Editing a minibinder against a MerR family regulator

A phenylalanine flanked by arginines marks the site on the target, a MerR family transcriptional regulator from Periweissella, whose sequence here may cover only one domain. The binder is a helical protein of 84 residues. All structures and binding effects described here are computed, and none has been measured.

Target sequence: MEKEPVQYQLFRKIFSAERMVFRIGELSAMTGVSSRQLRYWEQKNYIQAMERGDEQAARSYRFREYARVMGIKYFQDQGYTLSASVKKINEYIDMANFVHVFVKEAIQTIEDYGDHIEIDLGWFDEATQQRLIAVQKDGKVTYKIIER

Starting binder sequence: MSERERELLALVILVFLFEAVREIIDEGGIEDEEIRELPNEFFTQLIIFIAAFNNGDGEEVRRELPIDLRAFIEILRLIKERRR

The predicted pose of the binder on its target:
Amino acid sequence: MEKEPVQYQLFRKIFSAERMVFRIGELSAMTGVSSRQLRYWEQKNYIQAMERGDEQAARSYRFREYARVMGIKYFQDQGYTLSASVKKINEYIDMANFVHVFVKEAIQTIEDYGDHIEIDLGWFDEATQQRLIAVQKDGKVTYKIIER
Amino acid sequence: MSERERELLALVILVFLFEAVREIIDEGGIEDEEIRELPNEFFTQLIIFIAAFNNGDGEEVRRELPIDLRAFIEILRLIKERRR
Repeated sequence: MEKEPVQYQLFRKIFSAERMVFRIGELSAMTGVSSRQLRYWEQKNYIQAMERGDEQAARSYRFREYARVMGIKYFQDQGYTLSASVKKINEYIDMANFVHVFVKEAIQTIEDYGDHIEIDLGWFDEATQQRLIAVQKDGKVTYKIIER
Repeated sequence: MSERERELLALVILVFLFEAVREIIDEGGIEDEEIRELPNEFFTQLIIFIAAFNNGDGEEVRRELPIDLRAFIEILRLIKERRR
């Protein structure tokens, strides 16, 4: 009964909300890319280890590097060279980073009204105290401007 | 873009979204244990999505792709209450 994905079981053991970094062995196990190959990719600057503030700290990788490794593997499986695969996934990472920044910086508040969600995106025009509100309903997003 | 490639993009976006949620909580100094646990619900959904993606099961990936963002919304709402 060892037919369930080992990756799923490993994810459940490694991923807690409190632990968002991986050592190279964990990254290797989760992605199926050998530690030797991951070290080579890091040497080539295709993946990035986190900077260490403490010289005694083990080298670690952010969760985003898991996504990068999976993307490189995916594009290699599609027939891209290693360098082309890196270029392709970095385009997706740039788009994902925009989403990351948007979540952290643009979204001010979110209110759930049950049948729709309103997201305050900040000042549309601060001089007239107009706020920009995104309205999400039934998988569609529209916008409205309200005065404070 | 192929369906499989679209699934990869979703995986990348969701990983970055989860990181953003964690950073908001960590950088906001939120100590409330109930709020700090909300990312676990999002994380569980993300793990299931990743497993489906790794299995190459397109039907399962599509089923798991609509991640319930209720935990994420609640985190942002509670952080807003604390900032005011």

That phenylalanine is target F63, between R62 and R64. Binder helix 1 runs from target Y74 and Y92, past F63, to H100 and K104. Helix 2 lies against target Y8, F11, F15 and F63, and helix 4 reaches T109 and I110. Every edit is to the binder, and each variant is made from and compared with the running best, initially the starting design.

L8F + E37A is a poorer predicted binder. In helix 1, L8 nestles among target G71, Y74, F75 and Y92, whereas the phenylalanine keeps G71 and trades the aromatic neighbors for M70 and I89. Position 37, in helix 2, has no lasting target contact in either form. The ring may fit the leucine's space badly, though this variant does not separate the edits.

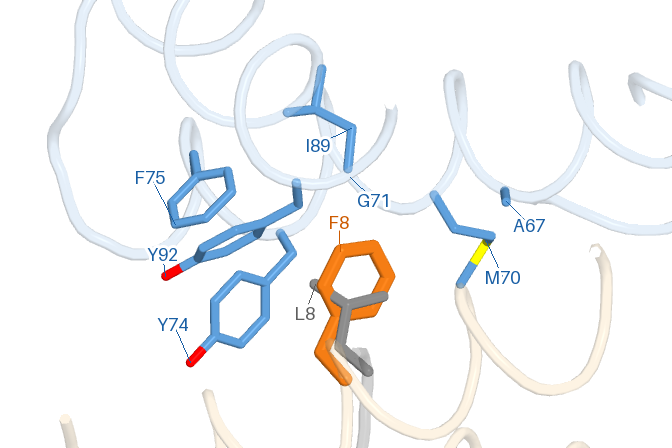
Binder L8F near target M70, G71, Y74, F75, I89 and Y92, with the old side chain gray, the new one orange and target residues blue. Throughout, dashed lines are the polar contacts of just the one model drawn; a bond that most other predictions lack is treated as absent in the text.

With R4W + V15L, both in helix 1, computed binding goes down sharply. R4 originally leans on target Y74, and V15 on F63 and A67. The variant cannot be placed reliably on the target, so its contacts are unknown. Crowding by either larger side chain is one possible cause.

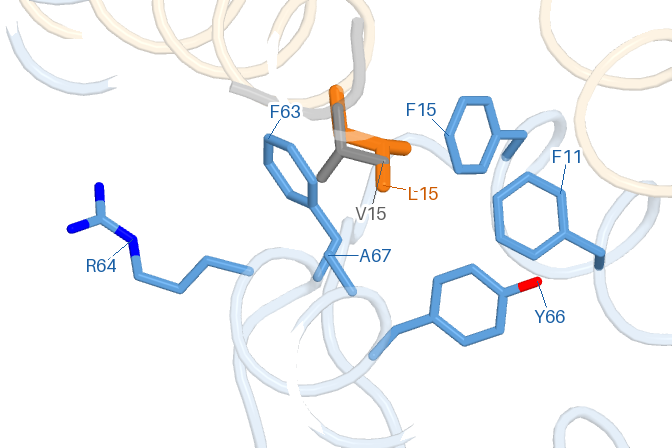
Binder V15L with target F63, R64, Y66 and A67.

V15A is a poorer predicted binder. Alanine still touches target F63 but no longer reaches A67, and binder E19, a turn along the helix, loses its salt bridge to target R62. The valine's branched side chain probably fills a space that a methyl group leaves partly empty.

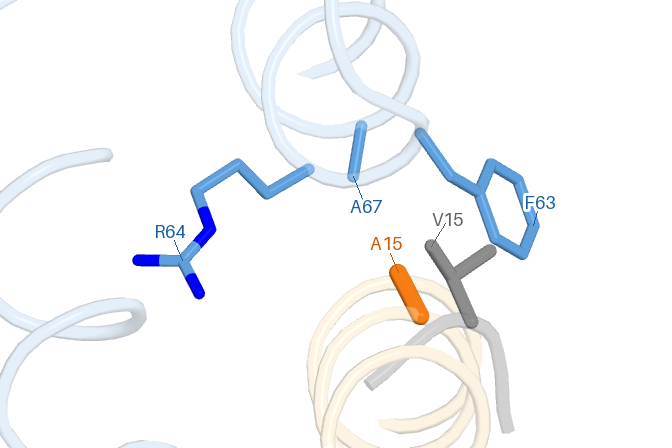
Binder V15A with target F63, R64 and A67.

Computed binding goes down with R4V. Valine touches target Y74 as arginine does, but the neighboring binder E5 loses its contact with target F75 and its hydrogen bond to Y92. A short, branched residue, less suited to a helix, may unsettle the start of helix 1.

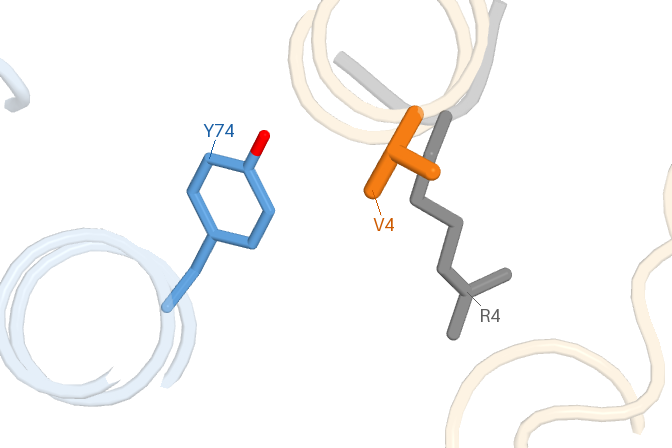
Binder R4V beside target Y74.

E23L + F43N is a much poorer predicted binder. In helix 1, E23 forms salt bridges with target R62 and K104 and a hydrogen bond with H100, while leucine only grazes H100. In helix 2, F43 rests against target F15 and F63, and asparagine retains just F15. The variant gives up both charge pairing and aromatic packing, and either loss could account for the drop.

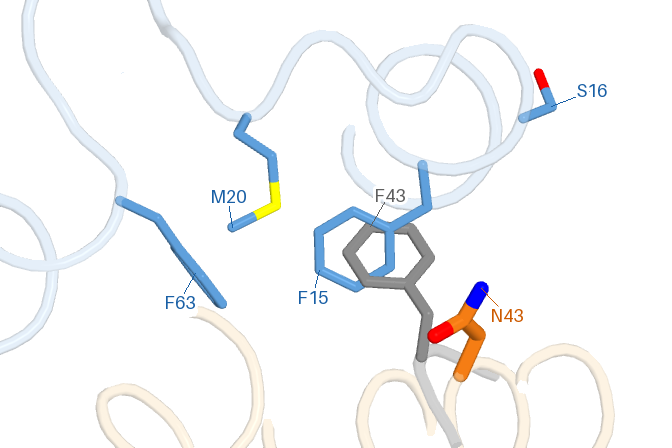
Binder F43N with target F15, M20 and F63.

E19Q sends computed binding far down. E19, in the middle of helix 1, pairs with target R62 and R64 and accepts hydrogen bonds from the backbone of F63 and R64. With glutamine, no trustworthy bound arrangement emerges. The side chains are nearly the same shape, which suggests that this arginine-rich spot needs the negative charge.

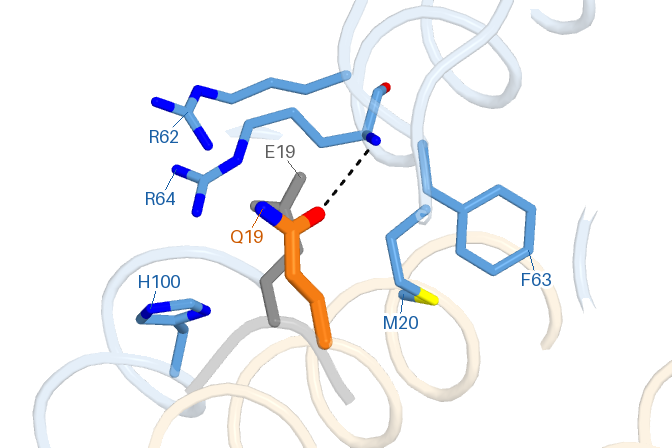
Binder E19Q with target R62, F63, R64 and H100.

L8F alone is a much poorer predicted binder. Its position on the target is too uncertain to show what replaces the leucine's contacts with target G71, Y74, F75 and Y92. The edit is thus unfavorable without E37A, perhaps because a rigid ring is too bulky here. The contacts do not explain why the earlier pair fares less badly.

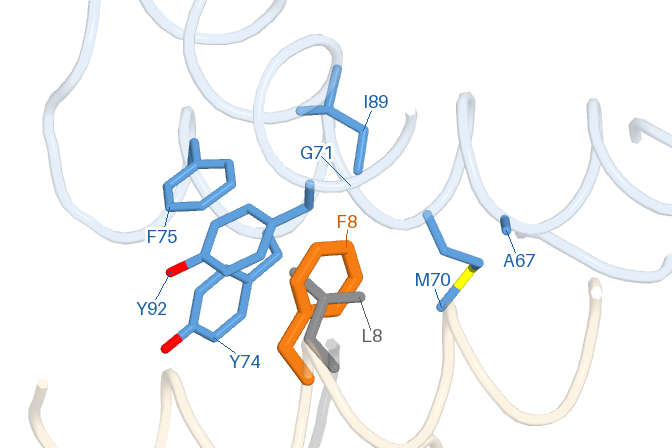
Binder L8F with target G71, Y74, F75 and Y92.

N54E + R84Q is a better predicted binder and becomes the running best, so both edits carry forward. In helix 2, N54 only brushes target Q7, Y66 and M70. The longer glutamate settles against Q7 and M70 and forms a hydrogen bond with Y66, whose hydroxyl suits a carboxylate. Position 84, at the binder's C-terminus, holds no persistent target contact before or after. The contacts point toward N54E, but neither edit is tested alone.

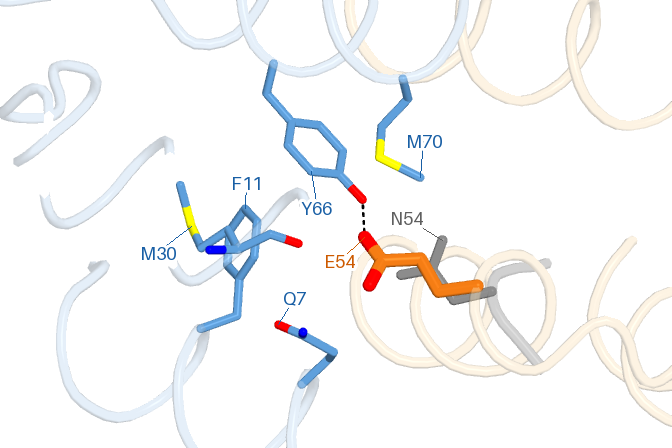
Binder N54E with target Q7, Y66 and M70.

T44E leaves computed binding about the same and is not kept. T44, in helix 2, hardly reaches target Y8, while glutamate gains a hydrogen bond to Y8 and a salt bridge to R12. Elsewhere, binder E5 loses a salt bridge to target K88, and binder K80 a hydrogen bond to the backbone of target V103. These losses, or the cost of pulling charged groups from water, may cancel the gain.

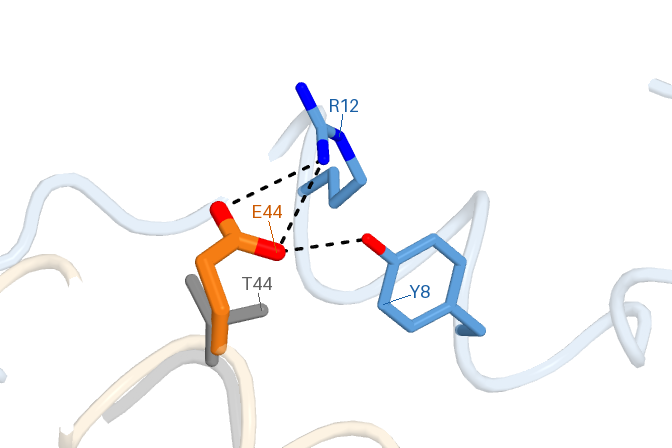
Binder T44E with target Y8 and R12.

F43A is a poorer predicted binder. Alanine stays in touch with target F15 but cannot reach F63, and binder I48, further along helix 2, loses target Y8. The large ring likely helps seat this helix on the target's aromatic patch.

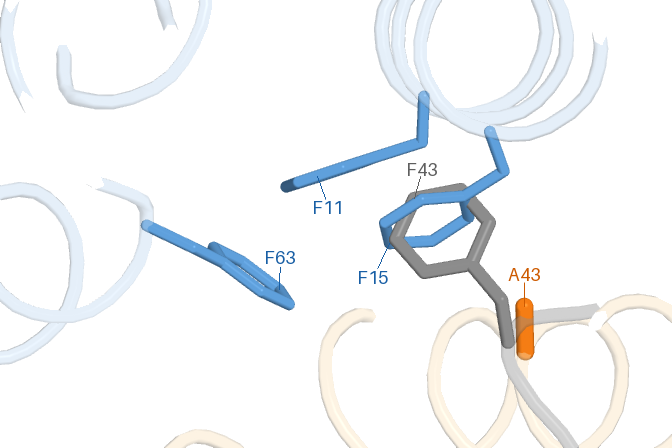
Binder F43A with target F11, F15 and F63.

Computed binding also goes down with F18N. In the running best, this helix 1 phenylalanine lies against target F15, M20 and F63, of which asparagine keeps only F63. Further away, binder E5 loses its hydrogen bond to target Y92. A small polar amide is presumably a poor cover for this nonpolar surface.

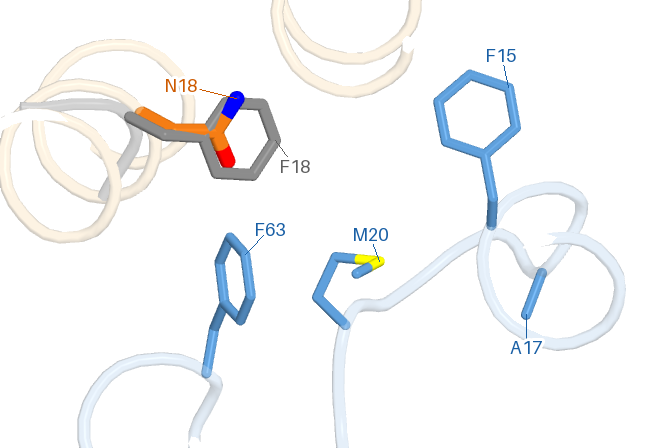
Binder F18N with target F15, M20 and F63.

F43G gives a poorer predicted binder. Without a side chain, the position loses target F63 and scarcely meets F15. Binder I47 and I48 also part from target Y8, and binder A51 from target P5. This wider loosening fits both the missing ring and glycine's tendency to destabilize a helix.

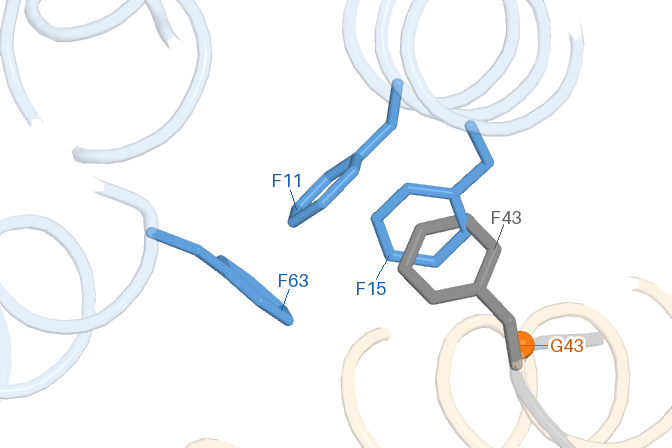
Binder F43G with target F11, F15 and F63.

With A51R, computed binding goes up, and the edit joins N54E + R84Q in the running best. A51, in helix 2, touches target P5 and Y8, whereas arginine contacts only Y8. Helix 1 contacts shift too: binder L11 gains target Y66 and binder I24 gains target V103, while binder I13 trades target A96 for V99. A long, cationic side chain can lie favorably along a tyrosine ring, but the contacts do not clearly explain the improvement.

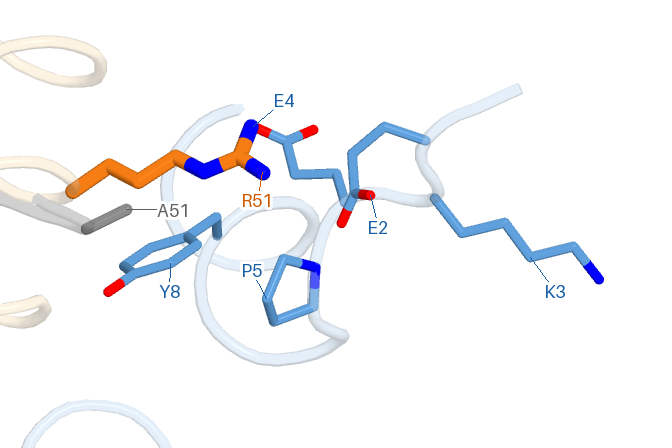
Binder A51R with target E4, P5 and Y8.

F43G, now made alongside R51, is a much poorer predicted binder. F43 here rests on target F15 and M20, and glycine leaves only a glancing contact with F15. Binder F18 gains contacts with those same target residues, apparently without compensating. The ring's partners vary between designs, but its removal is unfavorable in both backgrounds.

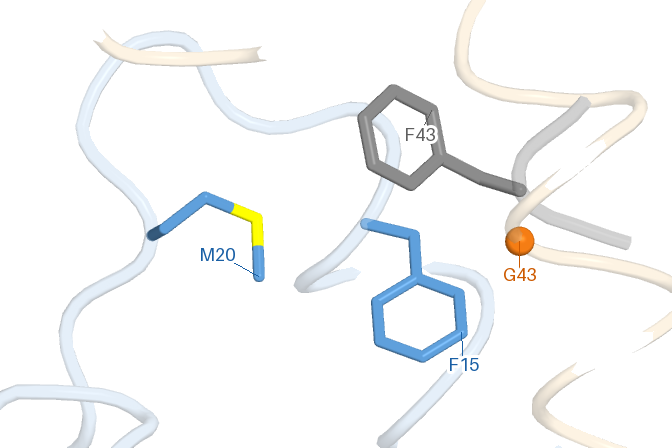
Binder F43G with target F15 and M20.

Computed binding goes down steeply with E23M. The glutamate's salt bridges to target R62 and K104 and its hydrogen bond to H100 give way to a faint contact with R62. Methionine has the length but not the charge. Like the earlier leucine, it probably leaves this basic patch without a suitable partner.

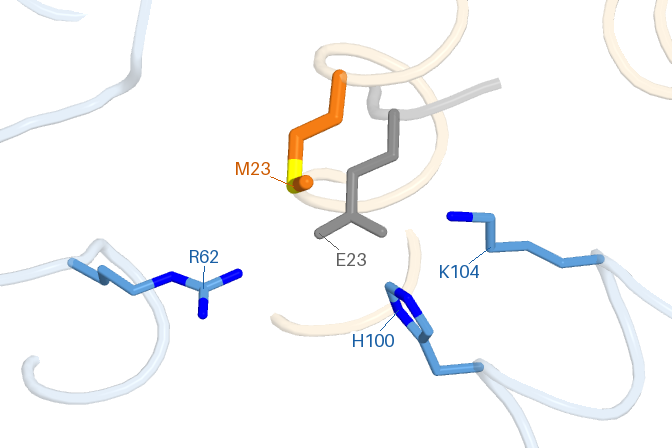
Binder E23M with target R62, H100 and K104.

V12T + T44E is a poorer predicted binder. V12, in helix 1, touches target I93, and threonine adds A67 and A96, while E44 again pairs with target R12. However, binder S2 and E5 lose their hydrogen bonds to target Y74 and Y92, respectively. Because T44E alone changes little in an earlier background, the likelier cause is V12T, which puts a hydroxyl among nonpolar side chains.

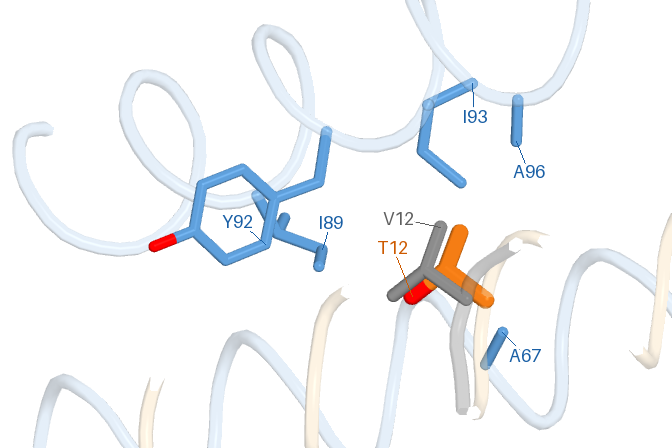
Binder V12T with target A67, I93 and A96.

For L8M + V12S, computed binding goes far down. These edits sit a turn apart in helix 1, where L8 meets target G71, Y74, F75 and Y92 and V12 meets I93. No dependable complex is predicted. A more flexible residue beside a smaller, polar one may weaken this nonpolar face, but their separate effects are unknown.

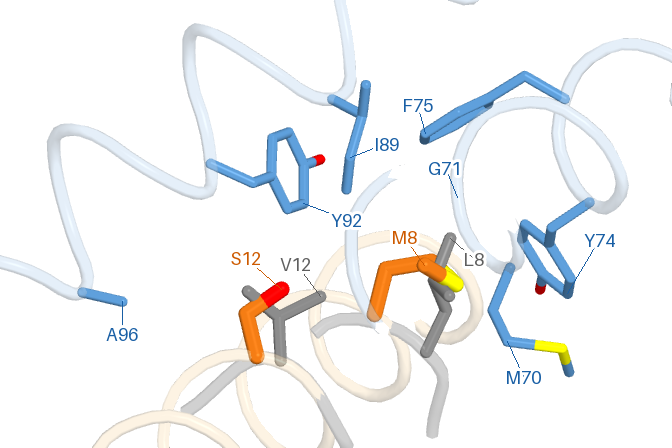
Binder L8M + V12S with target G71, Y74, F75, Y92 and A96.

E5A + E19Q is a poorer predicted binder. Alanine keeps target Y74 but gives up E5's contact with F75 and its hydrogen bond to Y92. Glutamine only skims target M20, R62, F63 and R64, without E19's salt bridges or backbone hydrogen bonds, and binder E23 also loses its salt bridge to target R62. This again suggests a need for charge at position 19. The drop is milder than for E19Q alone, but the backgrounds differ, so E5A cannot be credited.

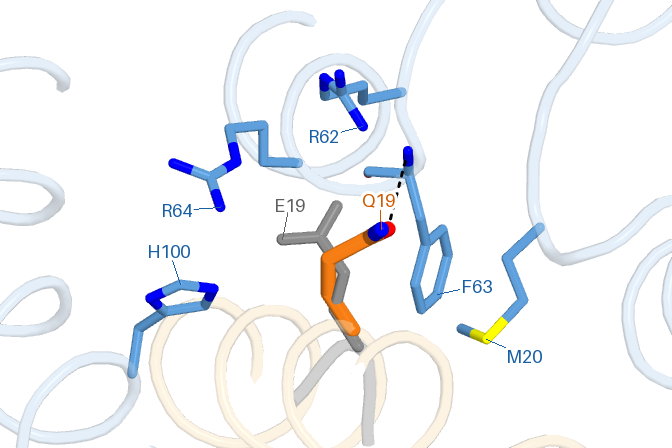
Binder E19Q with target M20, R62, F63 and R64.

The best design overall is A51R + N54E + R84Q. It is a much better predicted binder than the starting design, and its interface is modelled with confidence.

Final binder sequence: MSERERELLALVILVFLFEAVREIIDEGGIEDEEIRELPNEFFTQLIIFIRAFENGDGEEVRRELPIDLRAFIEILRLIKERRQ

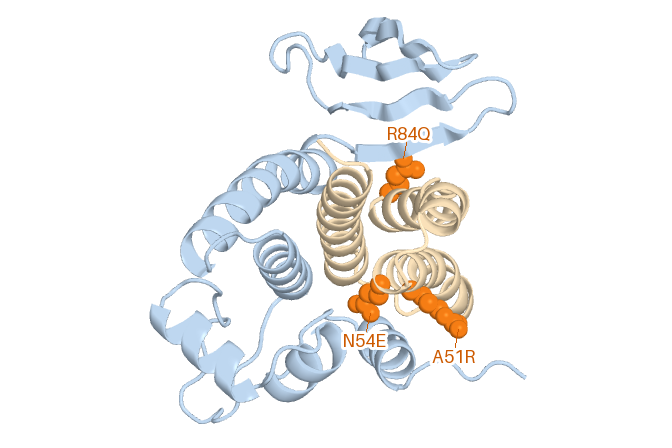
The final complex, with the target pale blue, the binder pale orange and the side chains that differ from the start shown as orange spheres.

The predictions favor a binder that meets this target's basic patch with acids: E19 against target R62, R64 and the adjoining backbone, and E23 against target R62, H100 and K104. They favor closely fitting aliphatic residues along helix 1, with L8 among target G71, Y74, F75 and Y92, V12 against I93, and V15 against F63 and A67. Large aromatic residues are preferred at binder positions 18 and 43, near target F15, M20 and F63, and arginine is preferred to valine at position 4. Binder F16, lying among target R64, I93, A96, N97 and H100, also contributes to the modelled interface but is never edited.

The computed gains come with longer, charged side chains on helix 2: R51 against target Y8 and, probably, E54, which in the final design forms hydrogen bonds with target Q7, Y8 and Y66. An added salt bridge from position 44 brings no predicted benefit. The predictions argue against neutralizing binder E19 or E23, placing a ring at position 8, shrinking V15, replacing F18 or F43 with small residues and, less certainly, making position 12 polar.